Engineer: The target is the chemotaxis protein CheE from Brevundimonas, possibly just one domain of it. Its sequence is: MTAPVKTTITSGTAVGTGEGATAVKVVSSLSKKMAEPGGLTVAAIERRSHERLLSHKHDAMQSVERAVSELEQRTARAMAEPDPELYRITSQMLDLAGFFDTGPLYDAGYSLCELLDVMQSRGRWSPDTVRVHVRALRLILKDDCQLTPHSTSLMEGLRAVLEHARKS

The binder is a 119-residue nanobody, which starts as: QVKLEESGGGLVQAGRSLRLSCAASEHLDSYFRVGWFRQAPGKERESVAVIFGRGGITSYADSVKGRFTISRDNAKKTLYLQMNSLKPEDTAVYYCAAEPRGSRGFSSWGQGTQVTVSS

Modelled complex:
Amino acid sequence: MTAPVKTTITSGTAVGTGEGATAVKVVSSLSKKMAEPGGLTVAAIERRSHERLLSHKHDAMQSVERAVSELEQRTARAMAEPDPELYRITSQMLDLAGFFDTGPLYDAGYSLCELLDVMQSRGRWSPDTVRVHVRALRLILKDDCQLTPHSTSLMEGLRAVLEHARKS
Amino acid sequence: QVKLEESGGGLVQAGRSLRLSCAASEHLDSYFRVGWFRQAPGKERESVAVIFGRGGITSYADSVKGRFTISRDNAKKTLYLQMNSLKPEDTAVYYCAAEPRGSRGFSSWGQGTQVTVSS
């Protein structure tokens, strides 16, 4: 059970939900080649693994940027009816955002999915509340997903919107 | 944590259909999302189909849209994947997965079931 390949990969293969998540397939499974090769030191292996992680993070965040842009494009139009692509785009973004610990970005996307679910369940559609969420995603992404007083305030606002939607 | 167990995989000819089942130890509509994933030999695991929340909105990978249908029977605690018009490219191990509310990603996974599509 302690075989790093088994435990880490099966737990970490939740990361296989997106290409970026899967691509960062757990370095620990590969690093178990402590069975030694003569080629690489532990420090060099760790450095190479870190470099690959940064490259995958960069690619994943480019995909997140595209997702937020698509959400902005779709929500800038008049939305007389719910757009099922909003769920799809946000879900794919969450797969990437969850893997790299994007803090408030993940939480805002999660709130958007919850909002869409509540609105569908109640047969109500409020495009303005969707636009508020998409704007928050953009602002958080622009601030490099940092947890700041600004992003905290954004998240408090999203929580209030969602709570109101759940109660109305 | 929910326990998930897939069944229904096997060898099937291209163009035919197969239905996968995932038995769960808990009701699935209380989870943020539940879904099917697959991993082909030499490839990374990918999302195939997902059901969100209580409302049950579904999402599909482009490669399976129109051919595969995800469904959920909450009373039977079972998630399904109906796979029609199967192609050799659909050959993979298929996994059932669940994301609890508040989790940052799918944290519960089944052991997987092999689907092999012969030409």

Where does it sit?

Analyst: On a largely helical surface that includes the target's aromatic Tyr87, Tyr106 and Tyr110 and acidic Asp95, Asp107, Glu114 and Asp117. Numbering runs sequentially along each chain, with no antibody scheme. All structures and outcomes here are computed predictions about the interface, not measurements.

Engineer: In the binder's CDR1, Arg33 forms a salt bridge with target Asp95 and hydrogen-bonds to Ser91's side chain and backbone. What does Arg33 to Ala do?

Analyst: It is predicted to destabilize the complex greatly, and no reliable pose emerges. Alanine offers neither the charge nor the side-chain hydrogen bonds, so the arginine is probably an anchor. The starting design remains the parent, the best so far, on which mutations are made.

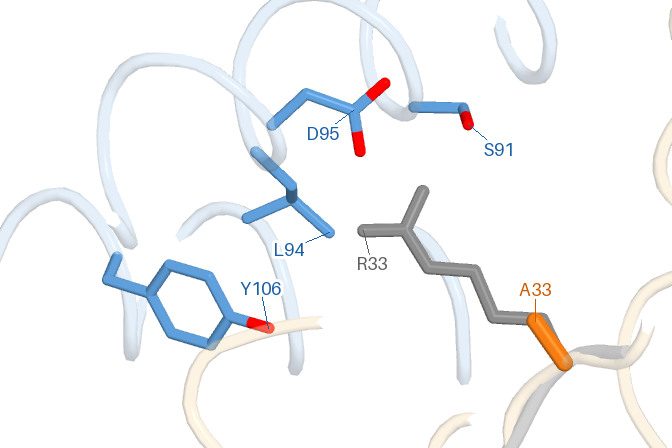
Arg33 to Ala, laid onto the parent's pose, with the old side chain gray, the new one orange, and target Ser91, Leu94, Asp95 and Tyr106 blue. Throughout, dashed lines are the polar contacts of just the one model drawn; some don't hold up in repeat predictions, and the text doesn't count them.

Engineer: Glu99 in CDR3 hydrogen-bonds to target Tyr106. How about Glu99 to Gln?

Analyst: That design ranks higher and becomes the parent. The pose shifts, and glutamine keeps the bond to Tyr106. Shedding a negative charge near an acidic surface, while preserving length and polarity, is the likely benefit.

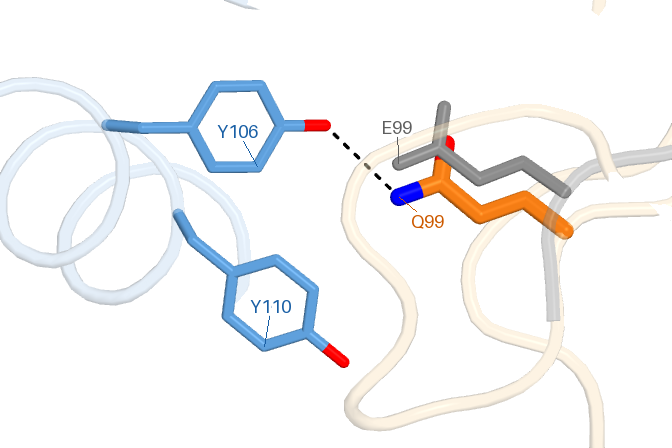
Glu99 to Gln, with target Tyr106 and Tyr110.

Engineer: And Gln99 to Arg, at that same contact with target Tyr106?

Analyst: It ranks far lower, and the binder cannot be placed with confidence. Making this position more positive is apparently not enough, and arginine may be too long for the space. Gln99 stays.

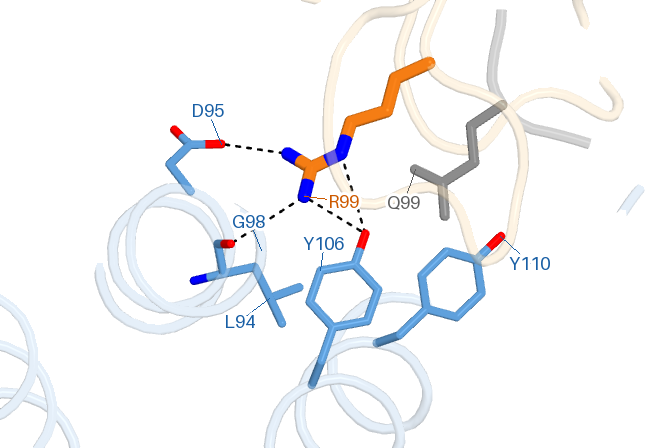
Gln99 to Arg, with target Asp95, Tyr106 and Tyr110.

Engineer: The backbone of Gly55 in CDR2 hydrogen-bonds to target Asp117 and Gln120. What happens with Gly55 to Leu?

Analyst: The modelled interaction gets much weaker. Leucine rests against target Gln120 and Ser121 in a shifted pose, without those backbone bonds. Glycine probably lets the loop turn close to the helix.

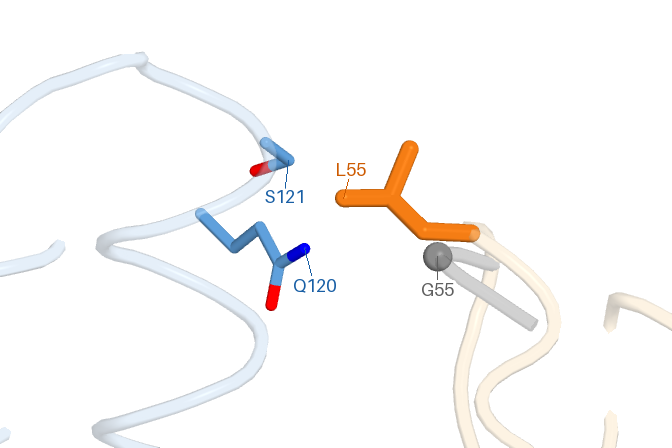
Gly55 to Leu near target Gln120 and Ser121, with the parent laid onto the new pose.

Engineer: Its neighbour Arg54 also bonds to target Asp117 through the backbone. What about Arg54 to Tyr?

Analyst: The predicted effect is negative. The binder moves, and tyrosine lies against Asp117 without the hydrogen bond. An aromatic ring may be a poor partner for that carboxylate. As in the previous design, binder Arg101 no longer sits near the like charge of target Arg166, but any relief is insufficient.

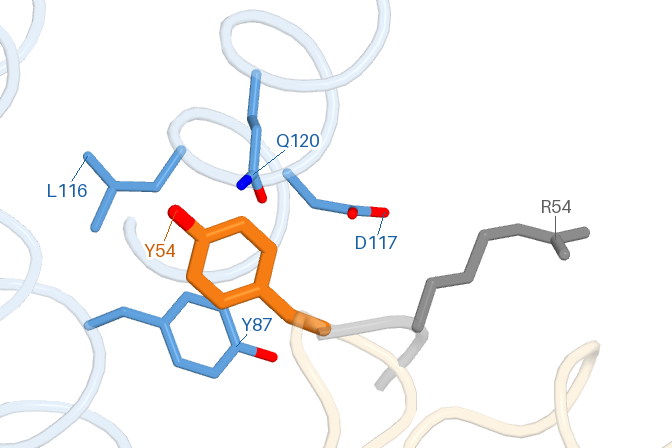
Arg54 to Tyr near target Asp117 and Gln120, with the parent laid onto the new pose.

Engineer: Binder Phe32 nestles among target Leu94, Tyr110, Cys113 and Glu114. Binder Arg104 lies on target Tyr106, pairs with Asp107 and hydrogen-bonds to Gly103's backbone. Suppose Phe32 to Leu comes with Arg104 to Lys?

Analyst: The design ranks far worse. In the altered pose, leucine retains only Tyr110 and lysine only Tyr106. Keeping hydrophobicity and charge seems not to replace the broad shapes of the ring and guanidinium group, though the blame cannot be divided between the mutations.

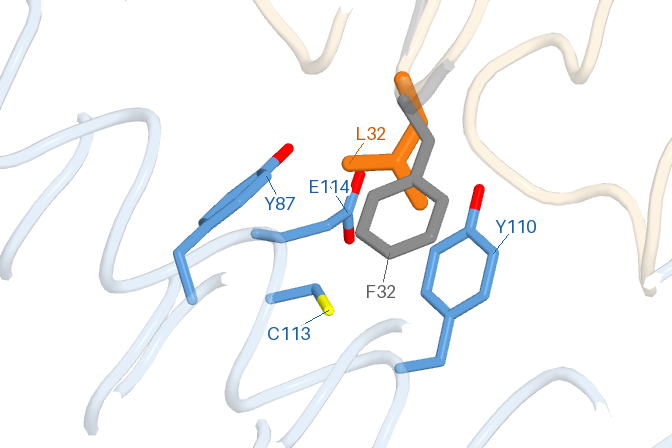
Phe32 to Leu near target Tyr110, Cys113 and Glu114, with the parent laid onto the new pose.

Engineer: Ile57 in CDR2 touches target Tyr87, Leu116 and Gln120. What does Ile57 to Leu give?

Analyst: A much stronger modelled interaction, so Leu57 joins Gln99 in the parent. The pose shifts, but leucine touches the same residues, so the contacts alone don't explain the gain. Branching farther from the backbone may allow a closer fit.

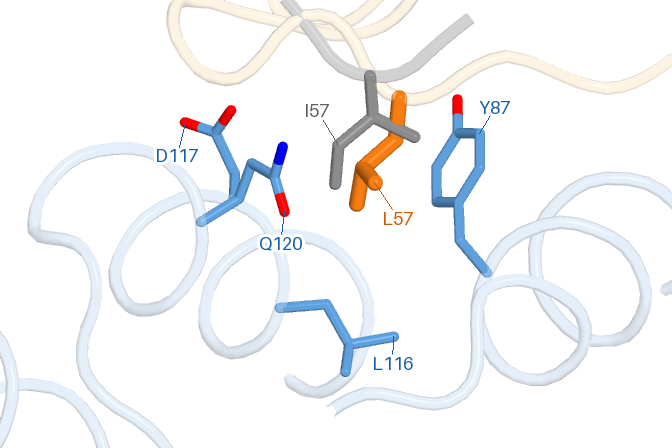
Ile57 to Leu, with target Tyr87, Leu116 and Gln120.

Engineer: Binder Leu57 now covers that patch, while Thr58 only grazes target Tyr87. What about Leu57 to Tyr with Thr58 to Tyr?

Analyst: Together they are predicted to destabilize the complex severely. Tyr57 keeps the patch, adds target Asp117 and hydrogen-bonds to Leu116's backbone, while Tyr58 finds no lasting partner. As the binder moves, its Arg54 gains a salt bridge to Asp117 and its Glu44 meets target Lys25, but its Gly55 loses the Asp117 bond and its Ser59 leaves target Arg88. The combined bulk may displace the loop from a better position.

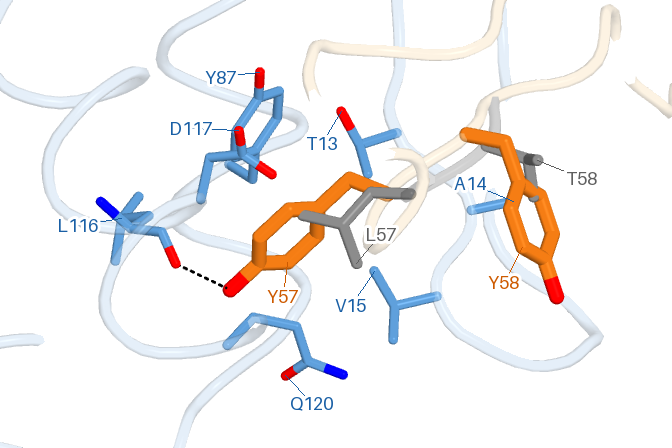
Leu57 to Tyr and Thr58 to Tyr near target Tyr87, Leu116, Asp117 and Gln120, with the parent laid onto the new pose.

Engineer: Back to binder Phe32, against target Leu94, Tyr110, Cys113 and Glu114. How does Phe32 to Tyr fare?

Analyst: It ranks far lower. Tyrosine gains a hydrogen bond to Tyr110's backbone but gives up Cys113 and Glu114. Binder Arg33 also loses its bond to the backbone of target Ser91, and binder Ser59 leaves target Arg88. Accommodating the hydroxyl probably unseats the ring and disturbs its neighbour.

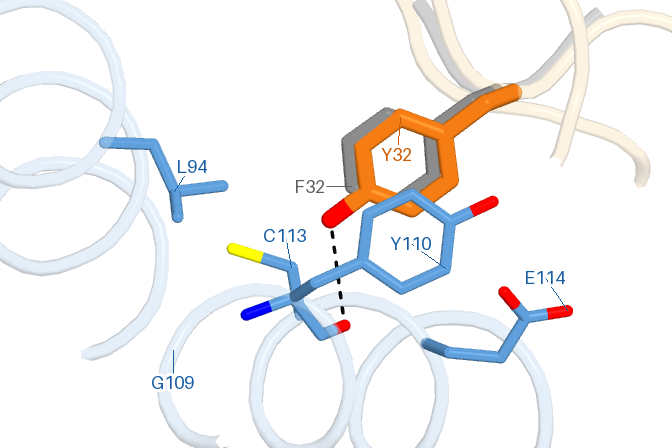
Phe32 to Tyr, with target Leu94, Tyr110, Cys113 and Glu114.

Engineer: In this parent, Gly55's backbone bonds to target Asp117 and Ser121. What about Gly55 to Met?

Analyst: The predicted effect is strongly negative. Methionine keeps the Asp117 bond and touches target Tyr87, Asp117 and Gln120, but the Ser121 bond goes, and binder Phe52 loses target Glu114. Even a flexible side chain seems to crowd this spot.

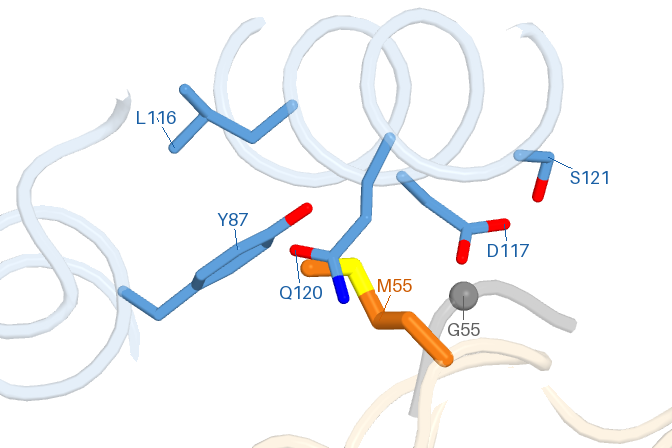
Gly55 to Met, with target Tyr87, Asp117, Gln120 and Ser121.

Engineer: And Leu57 to Val, where leucine reaches target Tyr87, Leu116 and Gln120?

Analyst: The modelled interaction gets weaker. The pose changes and valine touches only Tyr87, presumably because it is too short to span the patch.

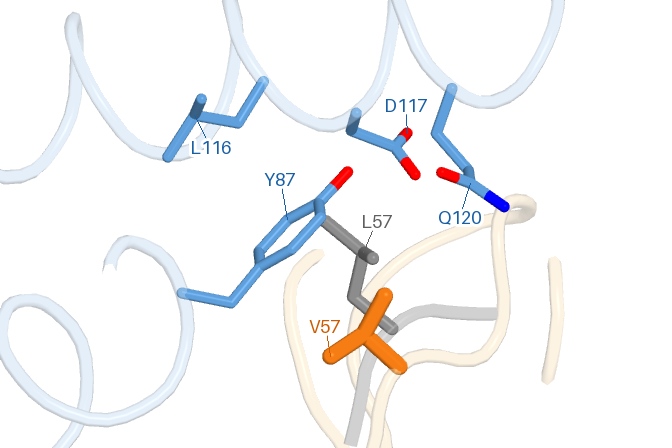
Leu57 to Val, with target Tyr87, Leu116 and Gln120.

Engineer: Binder Arg104 still engages target Gly103, Tyr106 and Asp107. What does Arg104 to Ser do alone?

Analyst: That design ranks far worse. Serine merely brushes target Gly98 and Tyr106, and the shifted binder loses Ser59's contact with target Arg88. This suggests that arginine's reach and charged tip matter in their own right.

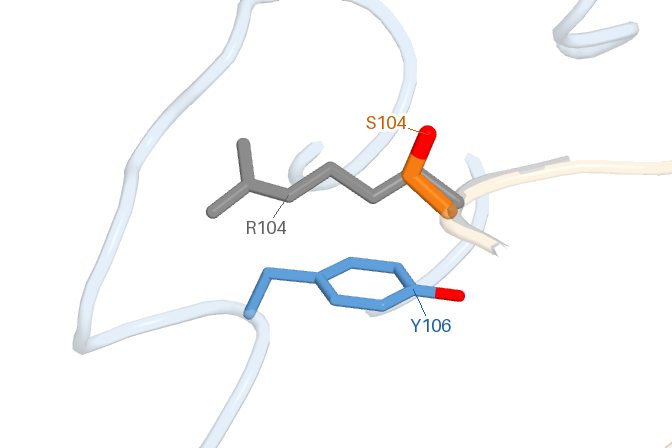
Arg104 to Ser near target Tyr106, with the parent laid onto the new pose.

Engineer: What about Gly55 to Asn, a polar side chain where the backbone bonds to target Asp117 and Ser121?

Analyst: It is predicted to destabilize the complex greatly. Asparagine touches and hydrogen-bonds to Asp117, and binder Arg54 gains a salt bridge there, but glycine's backbone bonds vanish. In the new pose, binder Leu57 loses target Leu116, and binder Phe52 trades target Glu114 and Asp117 for Ser91. With leucine, methionine and asparagine all faring badly, glycine's small size or backbone freedom is probably what counts.

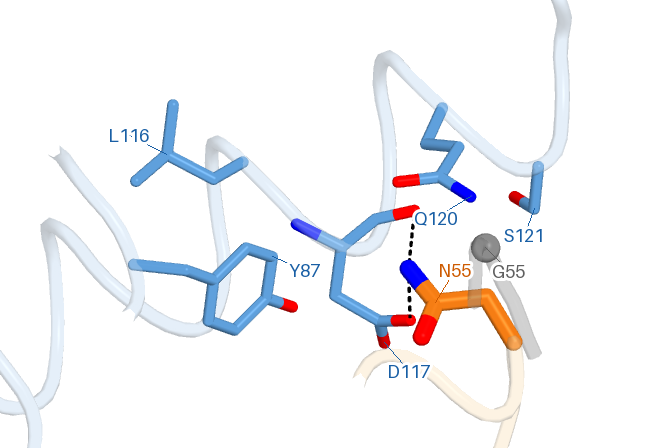
Gly55 to Asn, with target Leu116, Asp117 and Ser121.

Engineer: Gly53 in the same loop has only marginal contact with target Asp117. What does Gly53 to Arg do?

Analyst: It ranks lower. Arginine also just skims Asp117, forming no salt bridge. The contacts don't explain the drop, although lost backbone flexibility might.

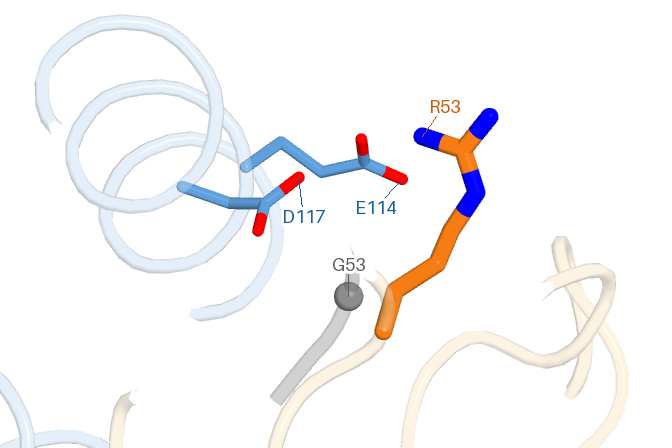
Gly53 to Arg, with target Glu114 and Asp117.

Engineer: Binder Phe52 lies against target Tyr87, Cys113, Glu114 and Asp117, and binder Arg101 forms a salt bridge with Glu114. What about Phe52 to Tyr plus Arg101 to Gln?

Analyst: The modelled interaction gets far weaker. Tyrosine keeps the ring's partners except Glu114, and glutamine hydrogen-bonds to target Tyr110 in place of the salt bridge. Losing these Glu114 contacts is a plausible cause, but neither mutation is isolated.

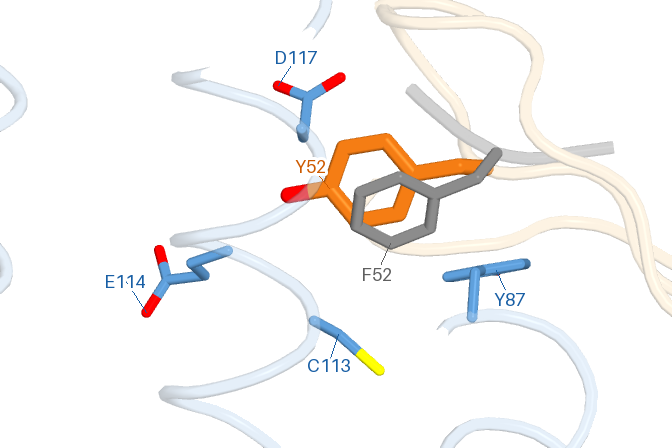
Phe52 to Tyr, with target Tyr87, Cys113, Glu114 and Asp117.

Engineer: With those same Phe52 contacts, and binder Arg54's backbone bonded to target Asp117, what do Phe52 to Val and Arg54 to Asn do together?

Analyst: The predicted effect is positive, and both enter the parent. Valine keeps Tyr87 and Asp117, while asparagine only grazes target Asp117 and Ser121. The binder resettles so that its Gly56 and Leu57 backbones hydrogen-bond to target Gln120, and its Ser59 to target Gln92. Smaller side chains may let CDR2 sit better, though the credit belongs to the pair.

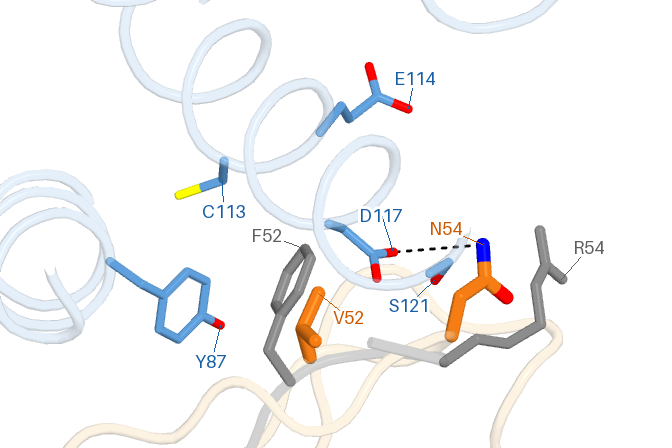
Phe52 to Val and Arg54 to Asn, with target Tyr87, Asp117 and Ser121.

Engineer: The backbone of Gly102 in CDR3 hydrogen-bonds to target Tyr110. How does Gly102 to Leu compare?

Analyst: It ranks far worse. That bond survives, but the pose shifts, and binder Gly56 and Leu57 lose their bonds to target Gln120. Bulk in CDR3 may tilt the binder enough to disturb CDR2.

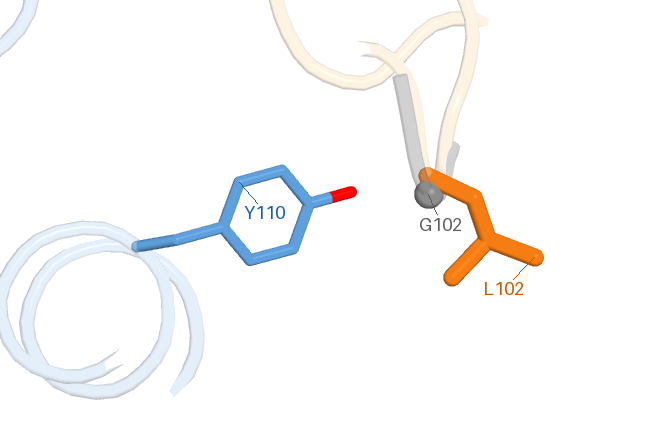
Gly102 to Leu, with target Tyr110.

Engineer: Which design is best overall?

Analyst: The one carrying Phe52 to Val, Arg54 to Asn, Ile57 to Leu and Glu99 to Gln. It ranks far higher than the start, and its interface is predicted with confidence. Its sequence is: QVKLEESGGGLVQAGRSLRLSCAASEHLDSYFRVGWFRQAPGKERESVAVIVGNGGLTSYADSVKGRFTISRDNAKKTLYLQMNSLKPEDTAVYYCAAQPRGSRGFSSWGQGTQVTVSS

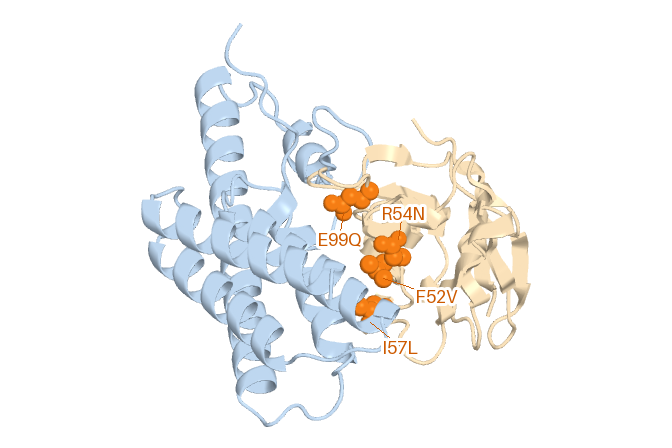
The whole final complex, with the target pale blue, the binder pale orange and the side chains that differ from the start as orange spheres.

Engineer: So what does this target want from a binder?

Analyst: The predictions favor arginines that reach specific acids: binder Arg33 to target Asp95, Arg104 to target Asp107 and, less certainly, Arg101 to target Glu114. They also favor phenylalanine at binder position 32 against the patch around target Tyr110, neutral glutamine at 99 for target Tyr106, and leucine at 57 across target Tyr87, Leu116 and Gln120. The smaller Val52 and Asn54 suit CDR2 as a pair.

They favor keeping the binder's glycines at 55 and 102, and to a lesser degree 53. They disfavor a charge at 99, a hydroxyl on the ring at 32, a shorter side chain at 57 and paired tyrosines at 57 and 58. Added bulk tends to rank lower even when it makes new contacts, especially where the loops lose their backbone hydrogen bonds to the target.